# Designing a minibinder against Bradymonadales mevalonate kinase

The target was mevalonate kinase from Bradymonadales, an enzyme of isoprenoid biosynthesis. Its site combined a hydrophobic patch, a pocket lined with glycine and serine, and charged edges. All structures and binding effects described here were computed, not measured.

Target sequence, possibly a single domain: MMGYVAEGRGRGKLILFGEHAVVHGYAAVACGLPLGAVACVRHGRSESFRVDHPAGSFEAEGKVLEAARGIVARFGLQLEELDGFVRLEVPVGAGMGSSAALAVALARAAQKLSGRKDAQTVEEAVSFAEGLFHGRASGIDQSAALGGGVFAFRRDAAGGPPTLESVRTPTLRLVVAQVAPSASTAEMVAGVSALAERRRSTAAVFEAIGQVAAEGREALEAGDLSAAGELMNVNQGLLAALGVSIPAIDEACHLAREAGALGVKLTGAGGGGCVVALGPDEATTRAIREGWEVRGWPVYTFTLES

Starting binder, 77 residues: MARRRVKLSKAQLLFEVEFMIENSDEHAEAVSKFAKEHGLDDIPLEELLEKNPEFRKFALEQLREYNGGKIDFEYEE

Folding the sequences together gives this model.
Amino acid sequence: MMGYVAEGRGRGKLILFGEHAVVHGYAAVACGLPLGAVACVRHGRSESFRVDHPAGSFEAEGKVLEAARGIVARFGLQLEELDGFVRLEVPVGAGMGSSAALAVALARAAQKLSGRKDAQTVEEAVSFAEGLFHGRASGIDQSAALGGGVFAFRRDAAGGPPTLESVRTPTLRLVVAQVAPSASTAEMVAGVSALAERRRSTAAVFEAIGQVAAEGREALEAGDLSAAGELMNVNQGLLAALGVSIPAIDEACHLAREAGALGVKLTGAGGGGCVVALGPDEATTRAIREGWEVRGWPVYTFTLES
Amino acid sequence: MARRRVKLSKAQLLFEVEFMIENSDEHAEAVSKFAKEHGLDDIPLEELLEKNPEFRKFALEQLREYNGGKIDFEYEE
């Protein structure tokens, strides 16, 4: 244990199908990315716990420091007696689950360093940190950060644990662009709720999104990426009908389809943020990335292995 | 409770604001509203924090509130 460096990893996330309708009880399909956050800790004299961000490295402060202290304490450790850092591998503030990834990474590193194998303690430490970050734990982000691959997610109507089901897929090639600053999730959800109160036909849109998510899951399980891509495009149209698309999202979707994407849609709450495209092969995936980079958007490529 | 003063580098200020926006709807809404009211909502966050002292001052106050008022954040040029 002494001198041993323990490494933990947490995953970023994307939502592939079912945004907004998931708030209304329908299933969503999401994934844990192969990247997110890496934490490394060892016993030693602590001078500081550091954050490695793409813009630079610095000492953790504020809620991140408080979370780090509380996380390691749950494994019988004291942060002041550890040398350590966390490195972020996905953009912060872009709806890709960086804070959940950070919490999972550190909890797993602490678990390894302490020698404890209790998975429930990791989940409890992550729930503590997520609560500290925003006053409640995020179900989809936490699930993605803890587990790899694609999964179906349904909220519990009574506020209990979500229902999670693994979704078997072939290899997925995903391209993500941040096409505008992220909008407040609460504002976007409130806007959709207000629309639903004014226009009863909105319920049919939620139901259609739920069916698209179910059919998209089936397409992925069948290895039918052409069908999955078509359903991503249908989902985008339905999300636009809810008023959560914007011109930058629409332009990004048009460009990806022109470049040969199988499907493309906003990912997350909409109103800004990120767009995700499904590529049929590496060459097309590169063409999508290049076309988006011409617009000056930050672009990321992920391969989810089967 | 004794308050702390923390000087934030450019990279740390960006991270702290991004992290706050990702995790707090209240503060994300406040930052968005401030930007819209001042005609800044089409400018990237990093540029605003670096080059607009009024926006930066507002963001630092939001960070103080987000952290419970216990830390006075200052920008380290």
């Amino acid at each position: 244990m002494m001198g041993y460096v323990a490494e933990g990893r947490g995953r970023g996330k994307l939502i592939l199908f079912g945004e907004h309708a998931v708030v209304h009880g329908y299933a969503a399909v999401a994934c844990g990315l192969p990247l997110g956050a890496v934490a490394c800790v060892r016993h030693g004299r602590s001078e500081s716990f550091r954050v490695d961000h793409p813009a630079g490295s610095f000492e953790a402060e504020g809620k991140v420091l408080e979370a780090a202290r509380g996380i390691v304490a749950r494994f019988g450790l004291q942060l002041e007696e550890l040398d350590g850092f966390v490195r972020l591998e996905v953009p912060v503030g872009a709806g890709m689950g960086s804070s959940a990834a950070l919490a999972v990474a550190l909890a797993r590193a602490a678990q390894k360093l302490s020698g404890r194998k209790d998975a429930q303690t990791v989940e409890e430490a992550v729930s503590f940190a997520e609560g500290l970050f925003h006053g409640r734990a995020s179900g989809i982000d936490q699930s993605a950060a803890l587990g790899g691959g694609v999964f179906a997610f349904r909220r519990d109507a009574a506020g209990g644990p979500p229902t999670l089901e693994s979704v078997r897929t072939p290899t997925l090639r995903l391209v993500v662009a941040q096409v505008a600053p992220s909008a407040s999730t609460a504002e976007m959800v409130a806007g959709v709720s207000a629309l639903a109160e004014r226009r009863r036909s909105t319920a049919a849109v939620f139901e259609a999104i739920g069916q698209v998510a179910a059919e998209g899951r089936e397409a992925l399980e069948a290895g039918d990426l052409s069908a999955a891509g078509e359903l991503m495009n249908v989902n985008q149209g339905l999300l636009a009908a809810l008023g959560v698309s914007i011109p930058a999202i629409d332009e990004a979707c048009h460009l990806a389809r022109e470049a040969g994407a199988l499907g493309v849609k906003l990912t997350g709450a909409g109103g800004g943020g990120c767009v995700v495209a499904l590529g049929p092969d590496e060459a097309t995936t590169r063409a999508i990335r290049e076309g988006w980079e011409v617009r000056g958007w930050p672009v990321y490529t992920f391969t989810l292995e089967s | 409770m004794a308050r702390r003063r923390v000087k934030l580098s450019k990279a740390q200020l960006l991270f702290e604001v991004e992290f706050m926006i990702e995790n707090s709807d209240e503060h994300a809404e406040a930052v968005s509203k401030f930007a819209k009211e001042h005609g800044l909502d089409d400018i990237p966050l990093e540029e605003l924090l670096e080059k607009n002292p009024e926006f930066r001052k507002f963001a630092l106050e939001q960070l103080r509130e987000y952290n419970g008022g216990k830390i006075d954040f200052e920008y380290e040029e």

The binder's first helix lay across the site, with F15 and F19 on the hydrophobic patch and E22 in the pocket. Its first strand and its second and fourth helices met the edges. Each trial changed the reference, meaning the best binder so far, and was compared with it.

1. The F15Y+E22Q variant's affinity was estimated to be far lower than that of the starting reference. F15 had nestled among target V51, H53, F58, V64, L88 and V92, while E22 hydrogen-bonded to the target backbone at G93, S98 and S99. The variant could not be placed reliably. Burying a hydroxyl or removing a charge suited to backbone amides could each have been responsible.

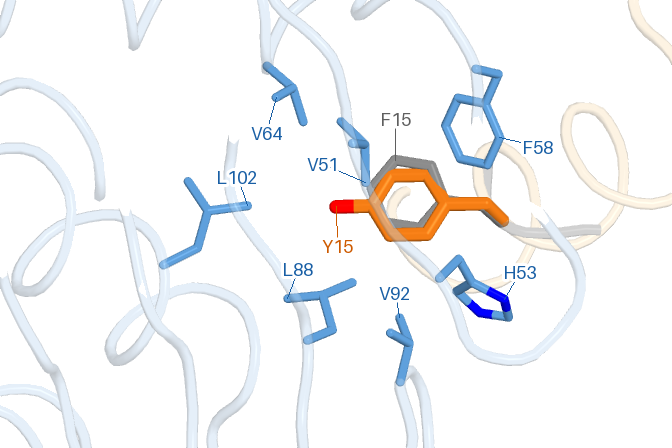
F15Y overlaid on the earlier pose near target V51, H53, F58 and V64, with the old side chain gray, the new one orange and target residues blue. In every panel, a dashed line is a polar contact in that particular model; only those that persist from model to model count as bonds in the text.

2. When the binder took on A11W, its predicted engagement was severely impaired. A11, in the first helix, had fitted against target A55, G56 and F58. No dependable pose emerged with tryptophan, which probably needed more room than this surface allowed.

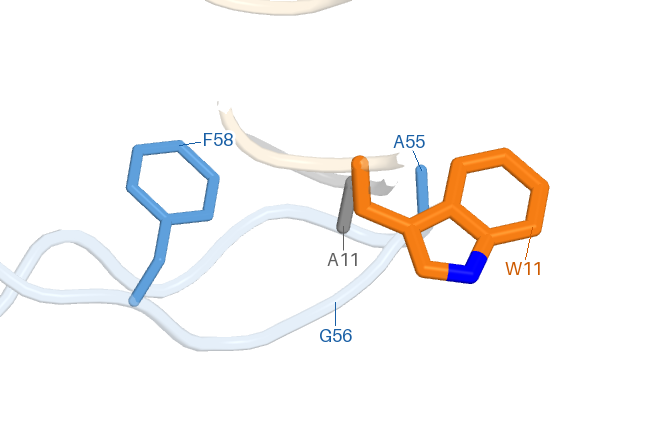
A11W beside target A55, G56 and F58.

3. For D25L+N67Y, the computed verdict was a loss. In the second helix, leucine gave up a salt bridge to target R136 and lay against T185 as well as A186. In the fourth, tyrosine kept the hydrogen bond to the backbone of target K63 and added packing on G62 and K63, while binder Y66 lost its hydrogen bond to that lysine. The missing salt bridge may have mattered, but neither change was tested alone.

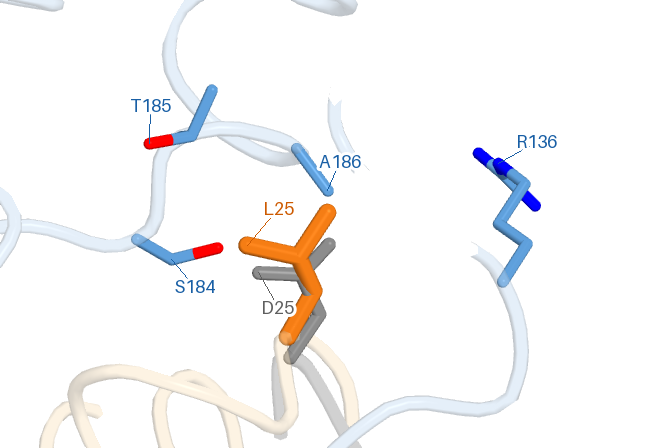
D25L with target R136, T185 and A186.

4. The affinity of F15T+F19L was estimated to fall far below the reference's, and no credible complex was found. F19 had covered target V64, V92, S99 and F133, continuing the surface buried by F15. Shrinking both rings probably left the hydrophobic patch poorly filled.

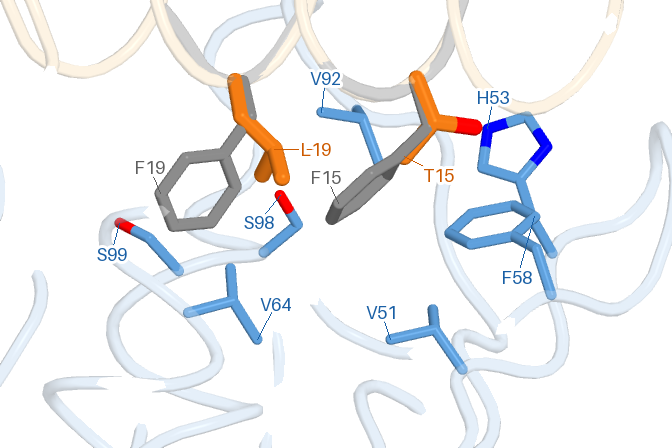
F15T+F19L overlaid on the earlier pose, with target H53, F58, V64 and V92.

5. With Q12M+N23R, engagement was predicted to be impaired. Q12 had rested on target F58 and bonded to the E59 backbone; N23 had bonded to target S99 and touched F133 and H134. The binder adopted a different pose, with M12 on target V5, A6 and E7, and R23 just grazing target S46. One or both original residues may therefore have helped to position the first helix.

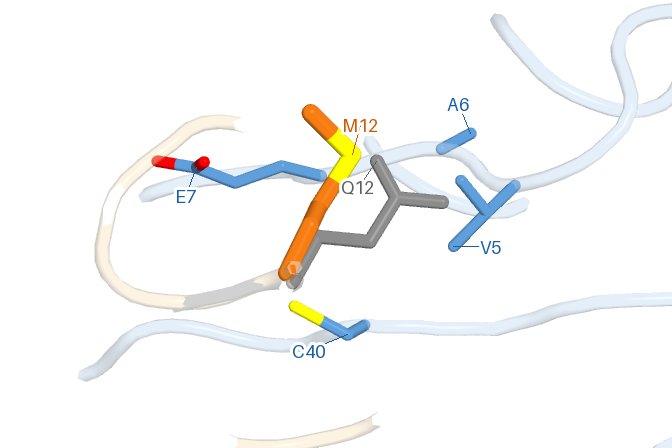
Q12M near target V5, A6 and E7, with the old binder overlaid on the new pose.

6. R4V+V6E was assessed as a predicted gain and became the reference. In the first strand, position 4 lost its salt bridge to target E61 and made no lasting contact. E6 leaned on target E61 as valine had, but brought a like charge close to it. Both effects looked unfavorable, so the contacts did not explain the improvement.

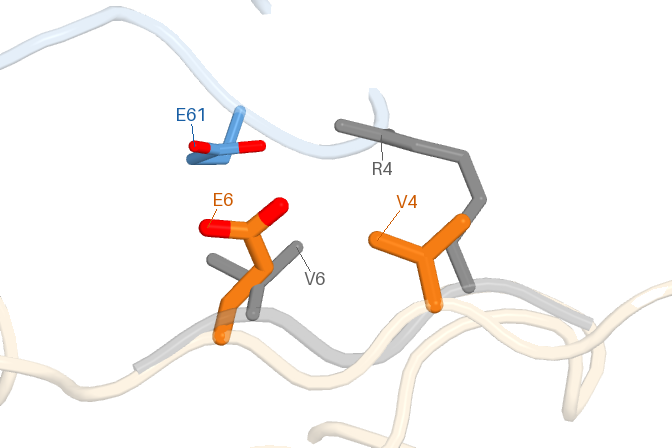
R4V+V6E beside target E61.

7. The Y66T variant's estimated affinity was far lower than the reference's. From the fourth helix, Y66 had lain against target K63, bonded to it through its own backbone, and hydrogen-bonded to the backbone of target F133. Threonine gave no trustworthy pose and was probably too short to span that gap.

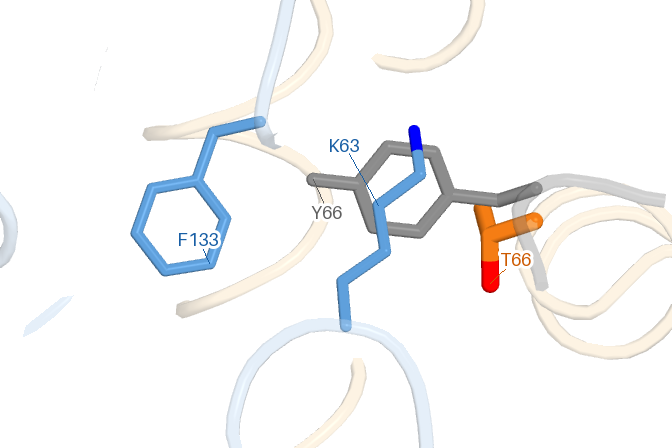
Y66T with target K63 and F133.

8. Once the binder carried E22D+N67I, its modelled engagement was greatly weakened, and its placement became uncertain. Aspartate kept the charge of E22 but, being a carbon shorter, may not have reached the target backbone at G93, S98 and S99. Isoleucine also removed a polar side chain where N67 had bonded to target K63, so the blame could not be assigned.

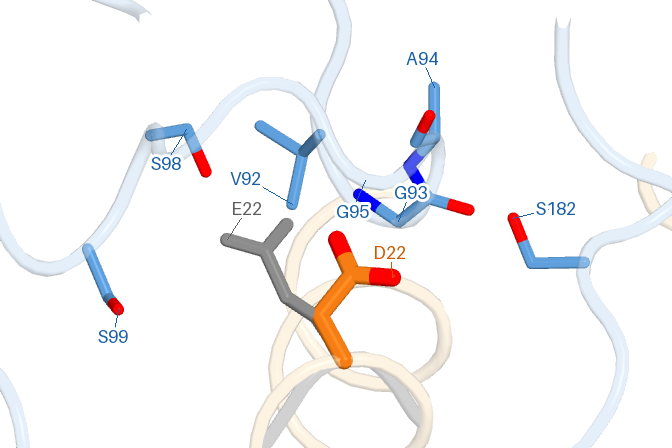
E22D overlaid on the earlier pose, near target G93, S98 and S99.

9. The prediction for F19I+D25Y was a loss. Isoleucine still touched target V64, V92 and F133 but no longer S99, and Y25 rested on target A186 without the salt bridge to R136. Either loss might have outweighed the extra packing gained by binder A11 and L14.

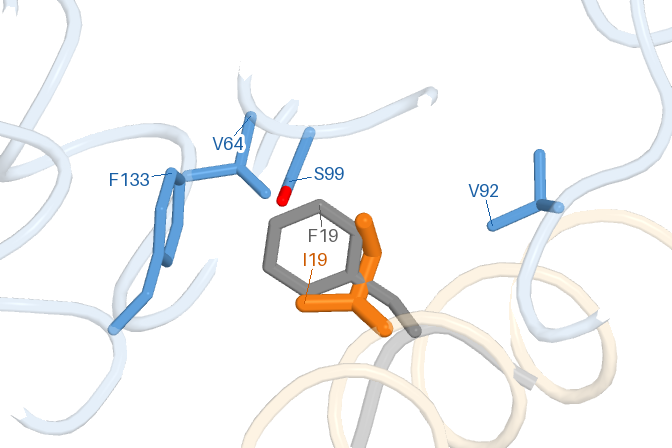
F19I among target V64, V92, S99 and F133.

10. The affinity of A11L+E16D was estimated to be much lower than the reference's. Leucine reached target G56 and F58 as well as A55, which was all that alanine touched in this reference, but binder F15 lost contact with target V51. D16 put its negative charge near target E61, which E16 had only brushed. Crowding or repulsion could have contributed, and new contacts from binder Q12, Y66 and N67 did not compensate.

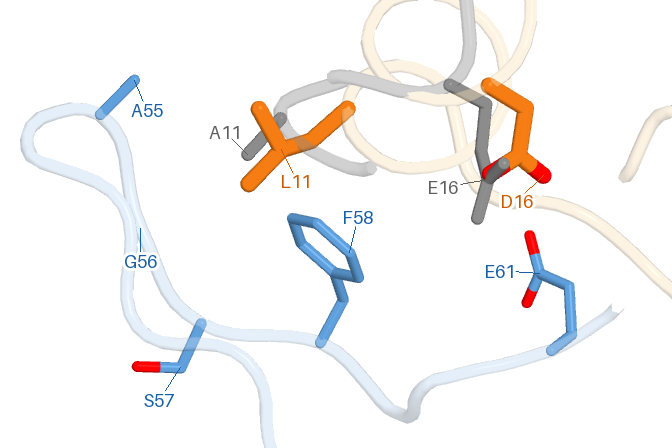
A11L+E16D with target A55, G56, F58 and E61.

11. With Q12W+E22S in the binder, engagement was expected to suffer badly, and no reliable pose was obtained. Serine was probably too short to reproduce the hydrogen bonds of E22 in the pocket. Tryptophan may separately have disturbed the fit that Q12 had against target F58 and E59.

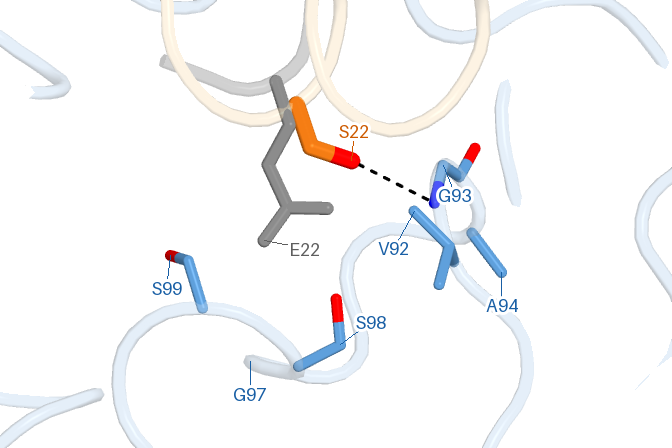
E22S near target G93, G97, S98 and S99.

12. For E29M, the computed verdict was a gain, and the change was carried forward. E29, in the second helix, had sat close to the like charge of target E187. Methionine instead lay on target A186, while target E187 acquired a hydrogen bond from binder S32 and a salt bridge from binder K36. Relieving the repulsion plausibly let this helix settle against the acidic edge.

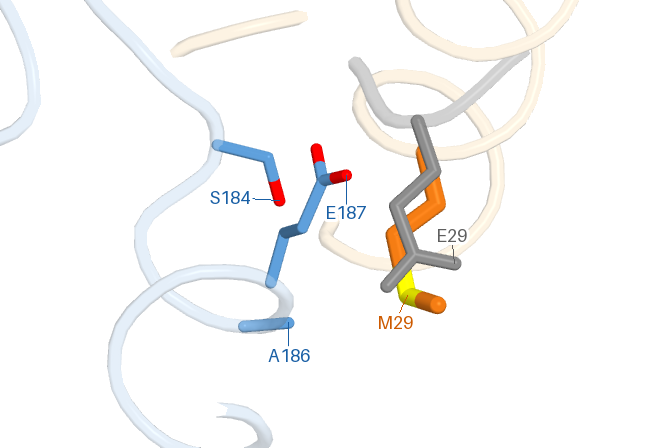
E29M beside target S184, A186 and E187.

13. The E6V variant's affinity was estimated to be far below that of the new reference. E6 had rested against target E61, and the reversion left no convincing pose. Valine had been tolerated in the starting design, alongside R4, so its effect seemed to depend on the surrounding sequence. The contacts did not reveal why.

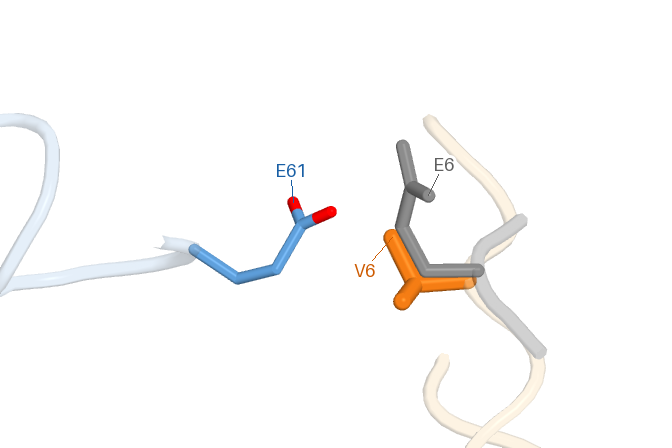
E6V beside target E61.

14. When the binder took on A28S+N67Q, its predicted engagement was enhanced, and this became the reference. Serine turned a packing contact with target S184 into a hydrogen bond. The longer glutamine kept the bond to the backbone of target K63 and added packing on G62 and K63. Elsewhere, binder E22 gained a bond to target S99, and binder Y66 lost its bond to target K63. Either change could have supplied the benefit.

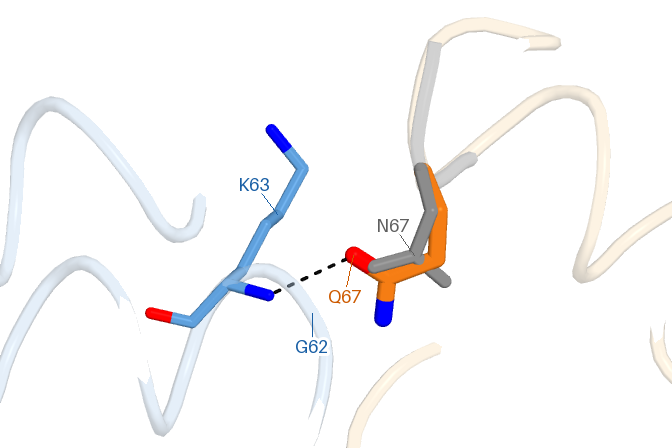
N67Q with target G62 and K63.

15. A2K+E6V came out as a large predicted loss, with no dependable placement. A2, in a loop, had made no persistent target contact, whereas E6 had touched target E61. Since E6V alone had been so damaging earlier, it was the likelier cause.

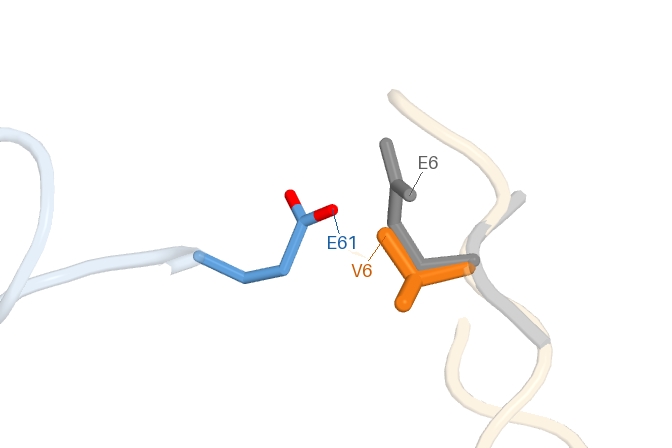
E6V overlaid on the earlier pose, beside target E61.

16. The V4K variant's affinity was estimated to be close to the reference's, and the change was not kept. Lysine formed a salt bridge with target E61 where valine had made no stable contact. Such a peripheral charge pair may barely have repaid the cost of displacing water.

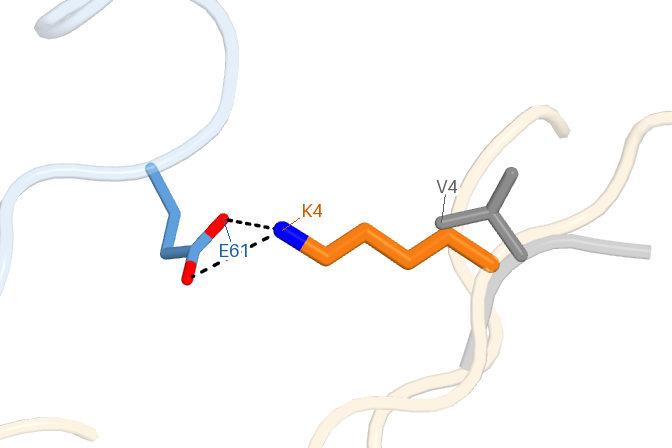
V4K beside target E61.

17. With F19I+H27Q, engagement was predicted to be impaired. Isoleucine held on to target V64 and V92 but lost S99 and F133. Binder E22 also lost a hydrogen bond to target S98 and came near the like charge of target D141. Neither residue at position 27 engaged the target steadily, which pointed to the missing ring as the likelier cause.

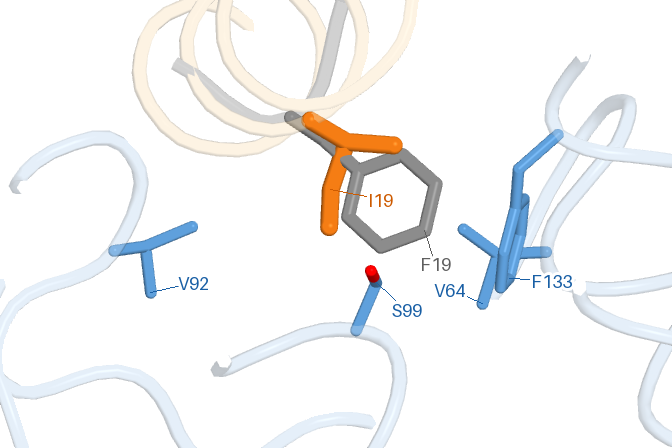
F19I with target V64, V92, S99 and F133.

The best design was that of trial 14, carrying R4V+V6E+A28S+E29M+N67Q. It was predicted to bind far better than the start, and its interface was modelled with confidence.

Final sequence: MARVREKLSKAQLLFEVEFMIENSDEHSMAVSKFAKEHGLDDIPLEELLEKNPEFRKFALEQLREYQGGKIDFEYEE

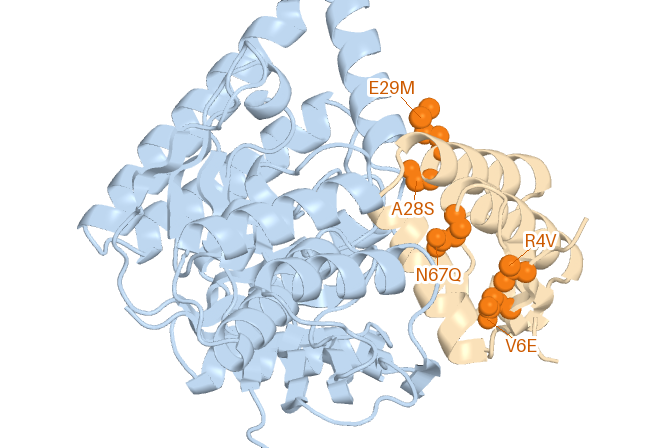
The final complex, with the target pale blue, the binder pale orange and side chains that differ from the start as orange spheres.

The predictions favored a first helix with phenylalanines at 15 and 19 over the hydrophobic patch, a small residue at 11, and glutamate at 22 reaching target G93, S98 and S99. Binder Q12, E18 and N23 supplied the surrounding hydrogen bonds. Of these positions only 11 was changed alone, and 18 was never varied. In the fourth helix, the models preferred tyrosine at 66, spanning target K63 and F133, and an amide side chain at 67. In the second, they preferred uncharged methionine at 29, with S32 and K36 meeting target E187, and possibly serine at 28 for target S184. Glutamate at 6 was favored alongside V4, for unclear reasons, while position 4 accepted valine or lysine. The predictions argued against bulk at 11, smaller side chains at 15, 19, 22 or 66, valine at both 4 and 6, and an acid facing target E187.